User: The target is a DNA-binding protein H-NS-like C-terminal domain-containing protein from Chromatiales, possibly just one domain of it: MSQFDVKNLSADELKKLVNDAEQALRERSKQRVMELRREAEALANELNTSVADIFGLEKGSKQAGKKLPAKYMNPANPSQTWSGRGKRPNWLVDELNKGKKLEDFRI

The starting design is a 78-residue minibinder: SDNDDARRAAKRRLRELKDVKARKYREVADKINRIEAKKDPTDKDRIRLRIYESELEDLKEAIDQLDKLINELDKAEQ

A model of the two together, with the target as the first chain:
């Protein structure tokens, strides 16, 4: 019944045993890394943060991942958005200083 | 004999694999200890703890499986 009855293994069977054990550990590590990533990403979403922030891999990370509907967008760079809440982002302050109006960026 | 040499080599390699896992186990355990020593853990700390505890359990299982193989090879030698 024991899968670990090794007393009668040949030298070739012993080499195979070790190689199989090493391969199984390698595959387990792959599966566990993927599983941990999915779990960490789900938990980061619950806190409106990133996996890097949770584990201290980013310097000074904050609420940058907070999910609020964008109300304003920079047409020249659509990734630059603002919800209209809180402090105005630097891209918007820069554009306003150039003489553009807030309504120029409204979605 | 060739089988004796192969058995010794198998045990050596299995112990090397176990040592890697044991080192990782200690590193994760140290991280858990740091969180548990905090007076007022944050929500991020609680999430870290859950993830580290899952990793520790996986490492323990791997170490136990490697120990079982090493022990069976030791029994075969007498």
């Amino acid at each position: 019944m024991s899968q670990f009855d090794v007393k009668n293994l040949s030298a070739d069977e012993l080499k195979k045993l070790v190689n199989d054990a090493e391969q199984a550990l390698r595959e387990r590590s792959k599966q566990r890394v993927m599983e941990l990533r999915r779990e960490a990403e789900a938990l980061a979403n619950e806190l409106n943060t990133s996996v890097a922030d949770i584990f201290g891999l980013e310097k000074g990370s904050k609420q940058a991942g907070k999910k609020l509907p964008a109300k304003y967008m920079n047409p020249a760079n659509p990734s630059q958005t603002w919800s209209g809440r809180g402090k105005r982002p630097n891209w918007l302050v820069d554009e306003l200083n150039k003489g553009k109006k807030l309504e120029d960026f409204r979605i | 004999s060739d089988n004796d040499d192969a058995r010794r080599a198998a045990k050596r390699r299995l112990r090397e694999l176990k040592d890697v896992k044991a080192r990782k186990y200690r590193e994760v355990a140290d991280k858990i200890n740091r969180i548990e020593a905090k007076k007022d853990p944050t929500d991020k700390d609680r999430i870290r703890l859950r993830i580290y505890e899952s990793e520790l359990e996986d490492l323990k299982e791997a170490i136990d499986q490697l120990d079982k193989l090493i022990n069976e090879l030791d029994k075969a030698e007498q």

Where do they meet?

Advisor: The binder's first helix lies against target Ala11, Leu14, Val18 and Glu22. Its second helix runs from a hydrophobic patch around target Leu43, Leu47, Ile54 and Phe55, past Arg32 and Leu25, to Val6. All structures and binding changes here are computed predictions, unconfirmed by measurement. Each design is compared with the parent sequence, meaning the best one so far.

User: Binder Lys21 hydrogen-bonds to target Ser29, and binder Leu73 rests against target Val6. What does p.Lys21Val/p.Leu73Asp do?

Advisor: Predicted binding is greatly reduced, and the edits are dropped. The binder cannot be placed reliably, so its new contacts are unknown. Valine cannot make lysine's side-chain hydrogen bond, and aspartate brings a charge to a hydrophobic contact; either or both could be responsible.

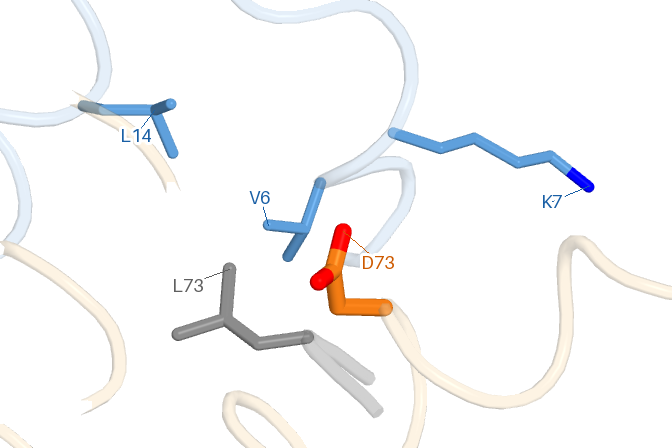
The p.Leu73Asp site with target Val6, Lys7 and Leu14; close-ups show the old side chain in gray, the new in orange and target residues in blue. These views use one predicted model apiece and draw its polar contacts as dashes; some don't hold up in repeat predictions, and the text doesn't count them.

User: Binder Asp58 lies against target Arg32 and forms a salt bridge with it. What about p.Asp58Gln?

Advisor: Predicted binding is essentially unchanged, so Asp58 stays. Glutamine still leans on target Arg32 and hydrogen-bonds to target Ser29, which may offset the missing salt bridge.

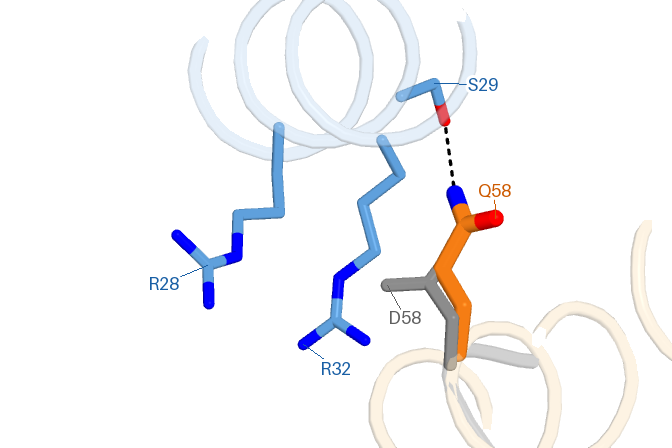
The p.Asp58Gln edit with target Arg28, Ser29 and Arg32.

User: And p.Arg50Gly, where the arginine only grazes target Glu39 and Leu43?

Advisor: That leaves predicted binding about the same, and the parent sequence stands. Glycine has no consistent partner, and binder Ala76 loses target Val6. The arginine's marginal contacts probably contribute little here.

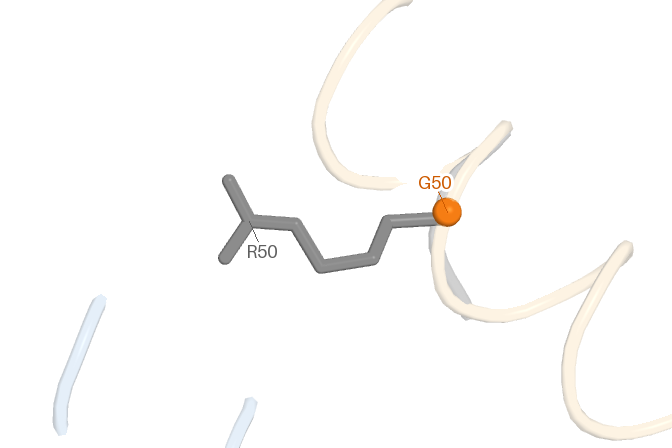
The p.Arg50Gly site, with the old binder superimposed on the new pose.

User: In the binder's first helix, Ala6 sits against target Ala11 and Leu14, while the binder's own Leu14 meets target Val18. How does p.Ala6Leu/p.Leu14Ile fare?

Advisor: This design has reduced predicted binding and is discarded. No dependable arrangement of the complex emerges. Leucine may crowd the space that alanine fits, or isoleucine's branching near the backbone may disturb the helix packing, but the effects cannot be separated.

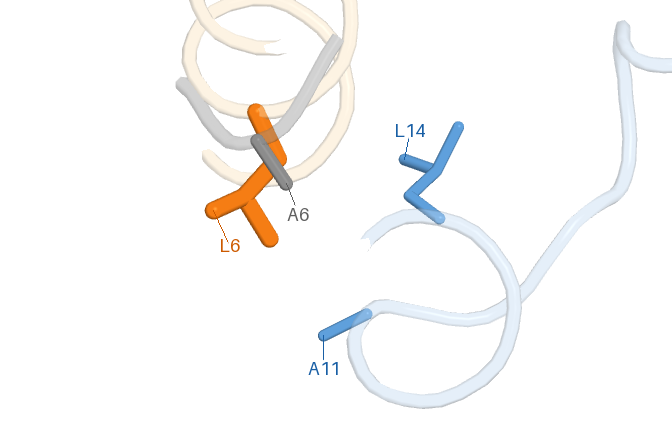
The p.Ala6Leu edit beside target Ala11 and Leu14.

User: Binder Glu72 just brushes target Val6. What follows from reversing its charge with p.Glu72Lys?

Advisor: Predicted binding is effectively unchanged, and the edit is not kept. Lysine only skims target Gln3, Phe4 and Val6, so neither charge appears to find a useful partner.

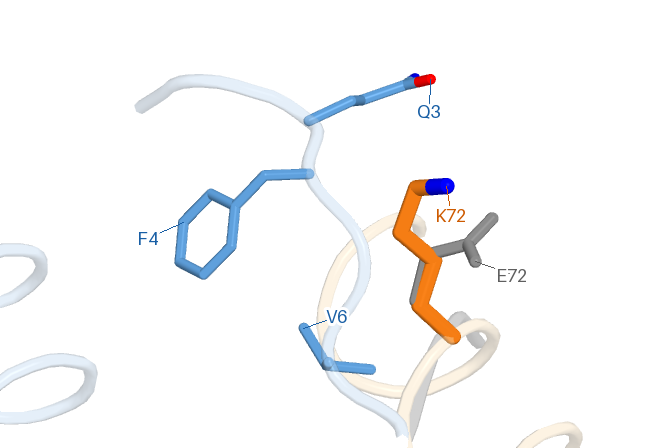
The p.Glu72Lys edit with target Gln3, Phe4 and Val6.

User: What about p.Lys68Val/p.Leu69Ile? Binder Lys68 has no lasting contact, and Leu69 lightly touches target Leu17 and Ala21.

Advisor: The pair leaves predicted binding much as it is, so neither is retained. Val68 stays free, while Ile69 settles against target Phe4 and Leu17. Target Val6 gains binder Glu72 and loses binder Ala76, suggesting a reshuffle without net benefit.

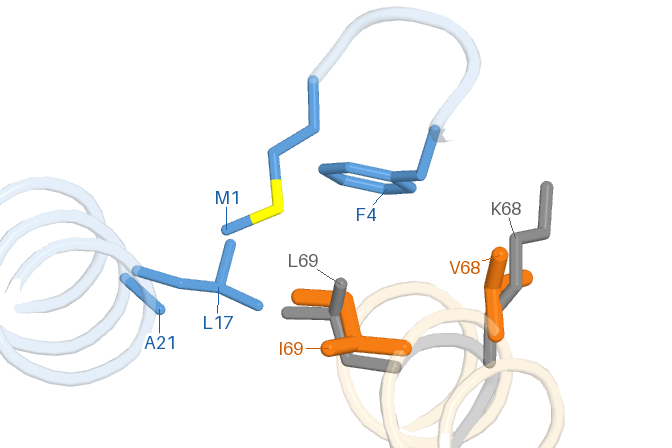
The p.Lys68Val/p.Leu69Ile edits with target Met1, Phe4, Leu17 and Ala21.

User: Binder Asp43, early in the second helix, rests on target Leu47. What happens with p.Asp43Lys?

Advisor: Predicted binding is about unchanged, and Asp43 remains. Lysine keeps the contact, and target Val6 again trades binder Ala76 for Glu72. Since target Leu47 is uncharged, the sign of its neighbour's charge probably matters little.

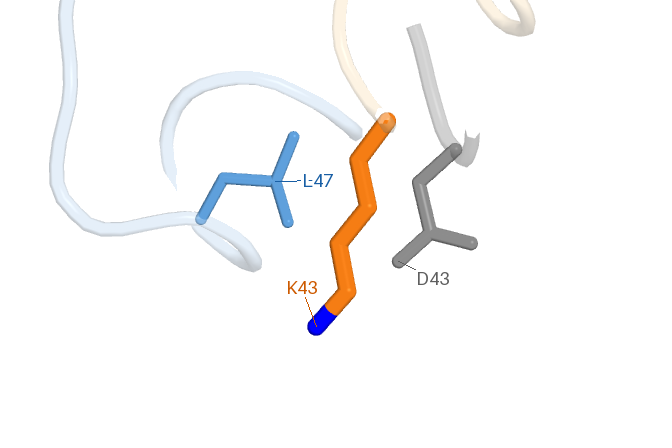
The p.Asp43Lys edit next to target Leu47.

User: Midway along that helix, binder Glu55 has no regular partner, and Ala62 scarcely reaches target Leu25 and Arg28. What does p.Glu55Leu/p.Ala62Asn give?

Advisor: Predicted binding is improved, and this design becomes the parent sequence. Binder Leu55 packs against target Leu36, Asn62 meets target Leu25, and binder Ile51 picks up target Glu39. Leucine plausibly extends the hydrophobic face while asparagine spans a gap that alanine leaves, though neither edit can be credited alone.

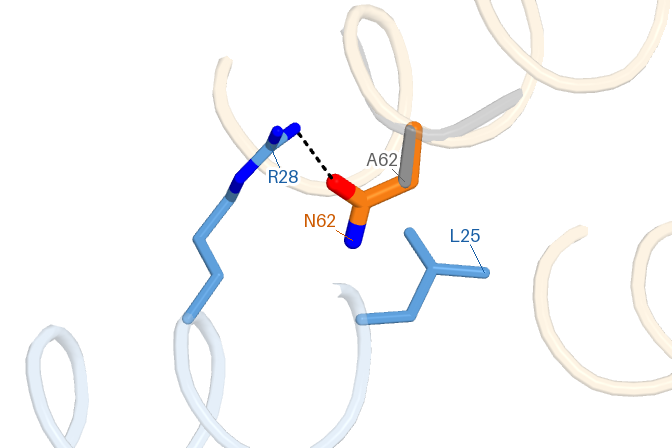
The p.Ala62Asn edit with target Leu25 and Arg28, the old binder overlaid on the new pose.

User: Binder Tyr52 lies against target Phe55, while binder Lys68 still lacks a steady contact. How about p.Tyr52Glu/p.Lys68Glu?

Advisor: Here predicted binding is reduced, so both are set aside. Glu52 only grazes target Phe55, Glu68 brushes target Phe4, and binder Arg7 loses a hydrogen bond to the backbone of target Val6. Replacing an aromatic ring with a charge beside phenylalanine is the likelier cause, although this design does not isolate it.

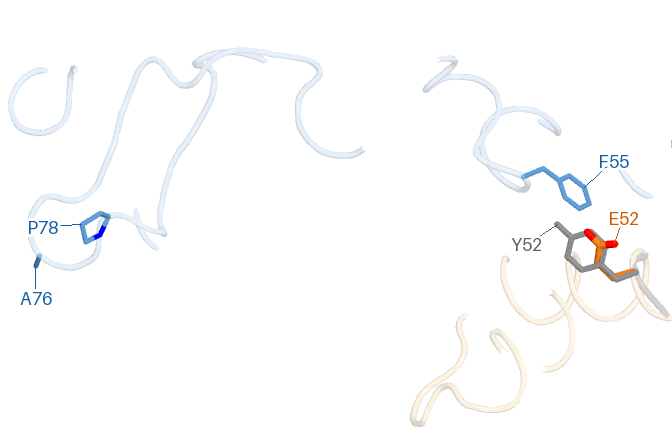
The p.Tyr52Glu edit with target Phe55, Ala76 and Pro78.

User: Binder Ile51 contacts target Leu36, Glu39, Ala40 and Phe55. What is the effect of p.Ile51Phe?

Advisor: It improves predicted binding and joins the parent sequence. The ring sits among target Leu36, Phe55 and Pro78, probably filling that hydrophobic space more fully. Binder Ile47 gains target Ala40, binder Ser54 gains target Leu36, and binder Asn62 hydrogen-bonds to target Ser29, although binder Arg48 loses its hydrogen bond to the backbone of target Ile54.

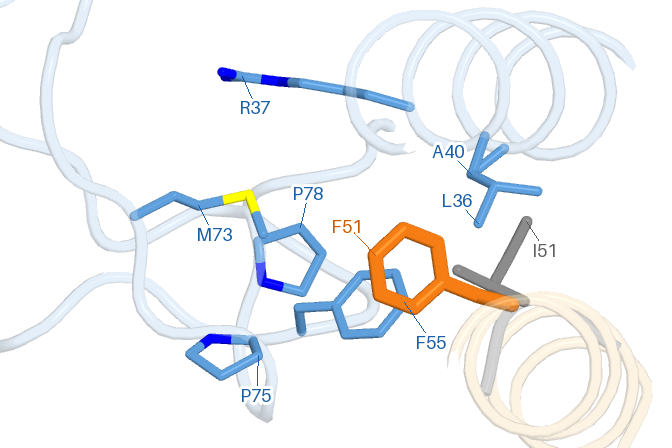
The p.Ile51Phe edit amid target Leu36, Arg37, Phe55, Met73 and Pro78.

User: Binder Glu27 forms a salt bridge with target Lys100 but sits near the like-charged target Glu95. Binder Leu69 skims target Leu17 and Ala21. What about p.Glu27Leu/p.Leu69Gln?

Advisor: There is no appreciable change in predicted binding, and the parent sequence holds. Leu27 rests on target Pro75 and Ala76, and Gln69 grazes target Ala21. Binder Leu55 gains contact with target Leu36, but binder Lys31, Ile47 and Asn62 lose their links to target Ala76, Ala40 and Ser29, respectively. Gains and losses may cancel.

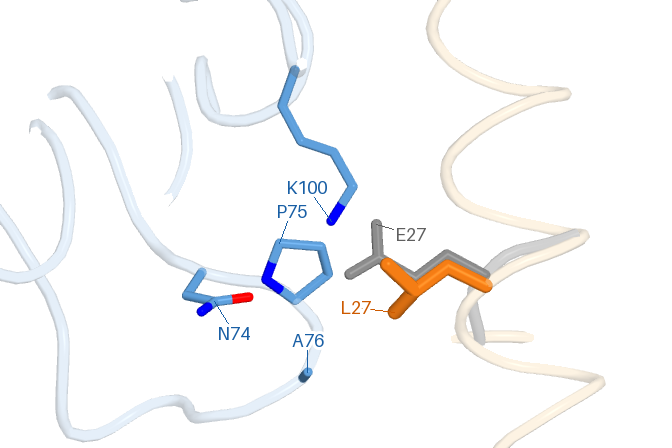
The p.Glu27Leu edit with target Asn74, Pro75, Ala76 and Lys100.

User: Binder Ser54 presses against target Leu36. What does removing its side chain with p.Ser54Gly do?

Advisor: Predicted binding is improved, and Gly54 is carried forward. Glycine hardly reaches target Leu36, but binder Phe51 gains target Arg37 and binder Leu55 gains target Met73. Target Ser29 acquires a hydrogen bond with binder Asp58 and loses one with binder Lys21. Glycine usually costs helix stability, but here the extra room may let its neighbours fit better.

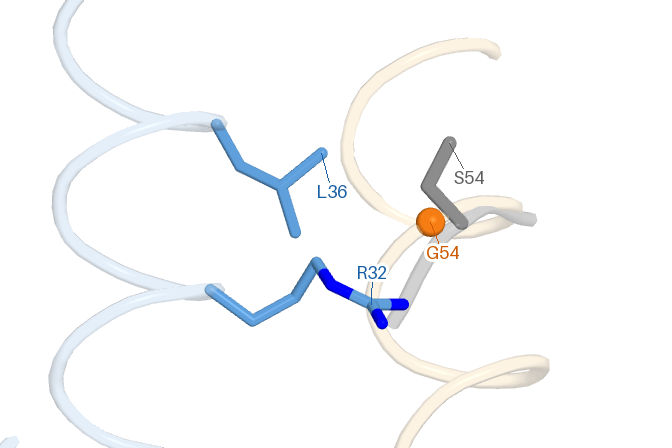
The p.Ser54Gly edit beside target Arg32 and Leu36.

User: And p.Glu72Ala, where the glutamate faintly touches target Met1 and Val6?

Advisor: Predicted binding stays about level, so the edit is left out. Ala72 and binder Leu69 meet target Phe4, and binder Tyr52 meets target Ala76, while binder Gln65 loses its hydrogen bond to target Arg28. The added packing may merely balance that loss.

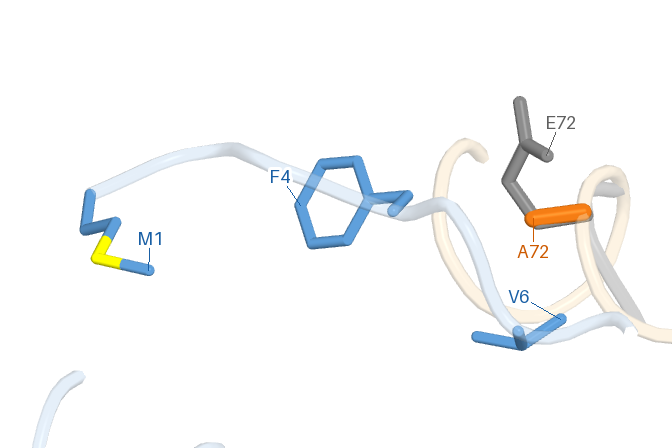
The p.Glu72Ala edit with target Met1, Phe4 and Val6.

User: Binder Asp58 now touches target Ser29 and Arg32, hydrogen-bonding to the serine. How does p.Asp58Gln fare in this parent sequence?

Advisor: Again predicted binding is essentially unchanged, and aspartate stays. Glutamine touches both residues without the hydrogen bond. Binder Phe51, Leu55 and Gln65 lose their links to target Arg37, Met73 and Arg28, respectively. The contacts do not explain why these losses are tolerated.

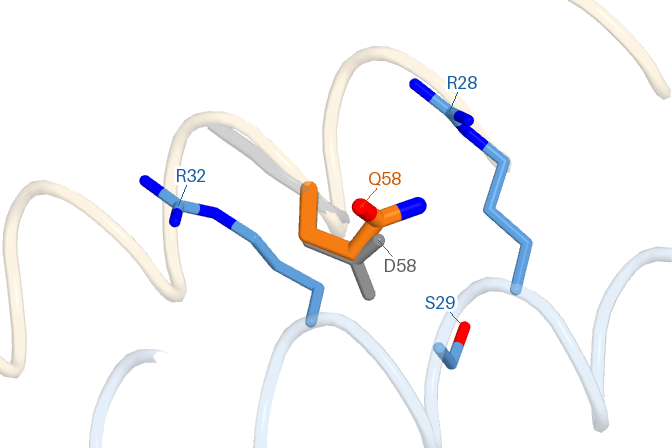
The p.Asp58Gln site among target Arg28, Ser29 and Arg32.

User: Binder Asn3 hydrogen-bonds to the backbone of target Leu9 and Ala11, and binder Asp74 has no persistent contact. What comes of p.Asn3Val/p.Asp74Ile?

Advisor: The design is about equal in predicted binding and is not adopted. Val3 brushes target Leu9, Ala11 and Leu14, Ile74 finds no partner, and binder Leu55 loses target Met73. Hydrogen bonds at a helix tip may be worth little because water competes for them.

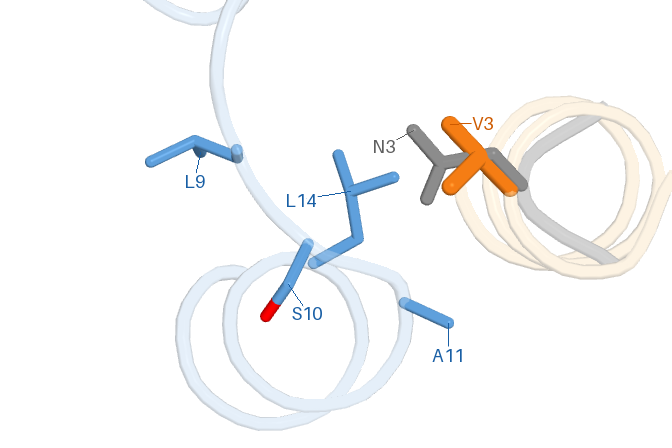
The p.Asn3Val edit with target Leu9, Ser10, Ala11 and Leu14.

User: What about p.Val20Gly/p.Lys68Glu? Binder Val20 leans on target Glu103, and binder Lys68 remains unengaged.

Advisor: Predicted binding is roughly unchanged, and the parent sequence stands. Neither new residue holds a contact, and binder Arg23, Lys24 and Lys31 lose interactions with target Asp104, Arg106 and Ala76, respectively. This suggests that these first-helix contacts contribute little.

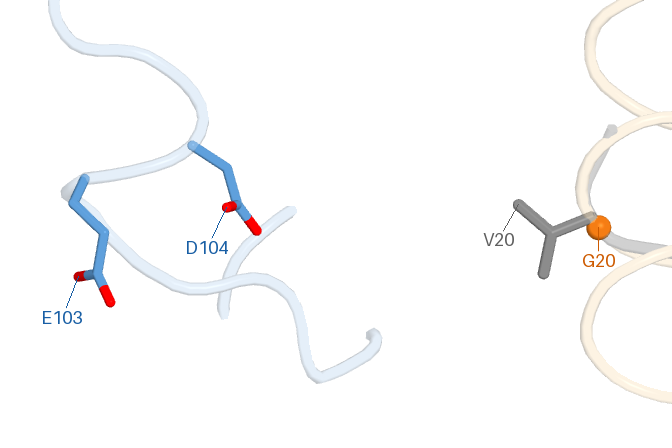
The p.Val20Gly edit near target Glu103 and Asp104.

User: Binder Arg8 has no stable contact, and Lys21 now only just reaches target Ser29. What does p.Arg8Ala/p.Lys21Tyr do?

Advisor: It makes no clear difference to predicted binding and is not kept. Ala8 stays free, and Tyr21 skims target Leu25 and Arg26. Binder Asp58 and Glu61 engage target Arg28 as binder Gln65 lets go, and binder Leu69 gains target Leu17. Binder Asn3 and Leu55 lose target Leu9 and Met73, respectively, so the exchange is probably even.

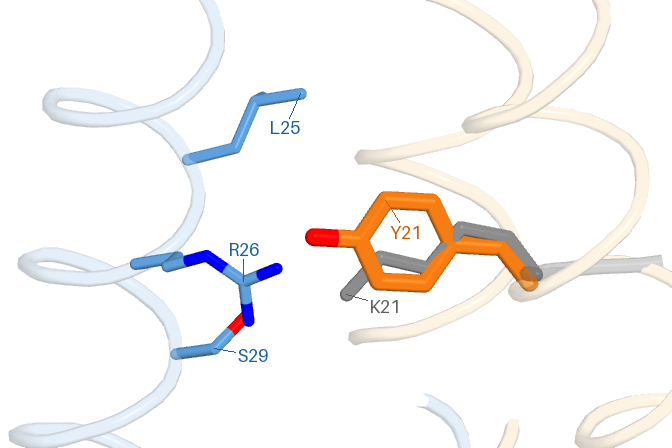
The p.Lys21Tyr edit with target Leu25, Arg26 and Ser29.

User: Binder Arg13 lies on target Val18 and forms a salt bridge with target Glu22, while binder Glu27 pairs with target Lys100. And p.Arg13Lys/p.Glu27Ala?

Advisor: Predicted binding is practically unchanged, and neither edit goes forward. Lys13 still rests on target Val18, but both salt bridges disappear. Such pairs often yield little when exposed to water, which may apply here.

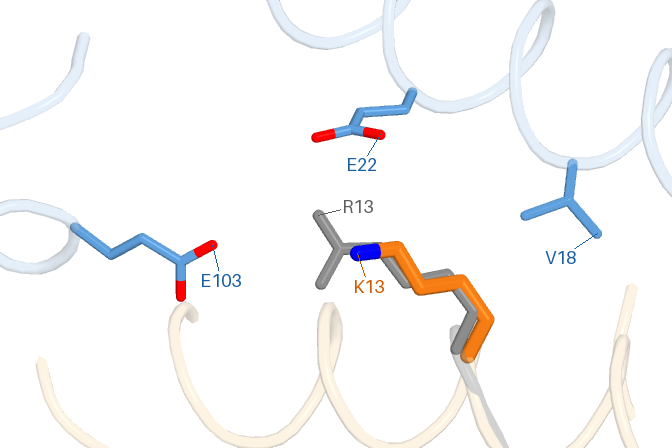
The p.Arg13Lys edit with target Val18, Glu22 and Glu103.

User: What does p.Lys68Glu do alone, given that the lysine has no steady partner?

Advisor: Predicted binding is about unchanged, so Lys68 stays. Glutamate finds no partner either. This points to p.Tyr52Glu as the cause of the earlier paired reduction, though the parent sequence differs between the two comparisons.

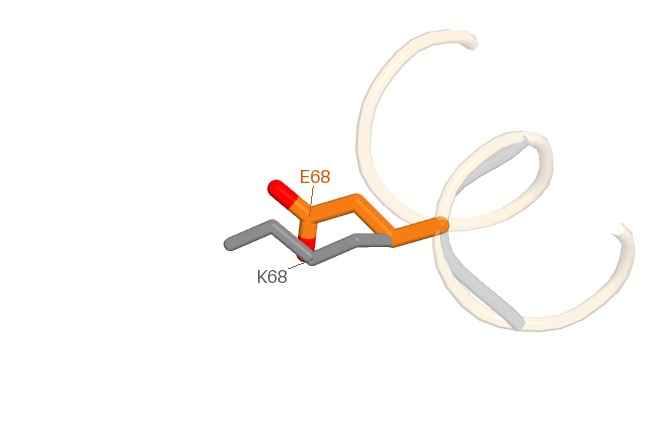
A close-up of the p.Lys68Glu site.

User: Which design is best overall?

Advisor: The one carrying p.Ile51Phe/p.Ser54Gly/p.Glu55Leu/p.Ala62Asn, whose predicted binding is greatly improved over the start and whose interface is modelled with confidence. Its sequence is: SDNDDARRAAKRRLRELKDVKARKYREVADKINRIEAKKDPTDKDRIRLRFYEGLLEDLKENIDQLDKLINELDKAEQ

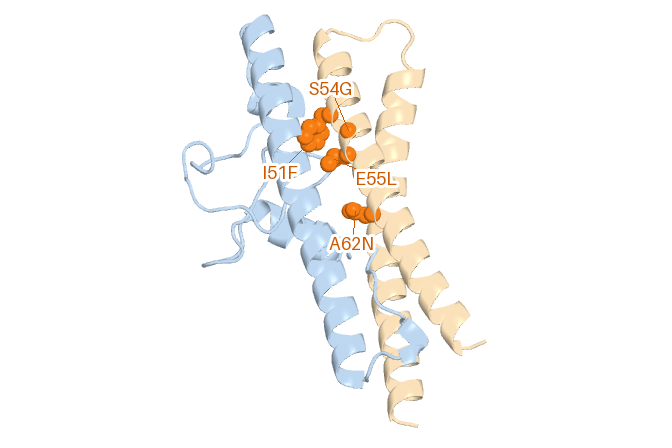
The whole final complex, with the target pale blue, the binder pale orange and side chains that differ from the start as orange spheres.

User: What does this target want from a binder?

Advisor: The predictions favor a close-fitting hydrophobic face on the binder's second helix. An aromatic ring at binder position 51 suits target Leu36, Arg37, Phe55 and Pro78, and glycine is preferred to serine at binder position 54. Binder Tyr52, against target Phe55, appears worth keeping. Binder Leu55 and Asn62 are favored as a pair, with the leucine ending up on target Met73 and the asparagine on target Leu25 and Ser29. Binder Ile47 and Leu66 add hydrophobic contacts, though no edit tests them.

Charge reversals at binder positions 43, 68 and 72 make little predicted difference, as does giving up the salt bridges at 13 and 27. The predictions argue against a negative charge at binder position 52, against valine at 21 combined with aspartate at 73, and against leucine at 6 combined with isoleucine at 14. Each warning comes from paired edits, but together they suggest keeping charges out of established hydrophobic packing and leaving snug contacts uncrowded.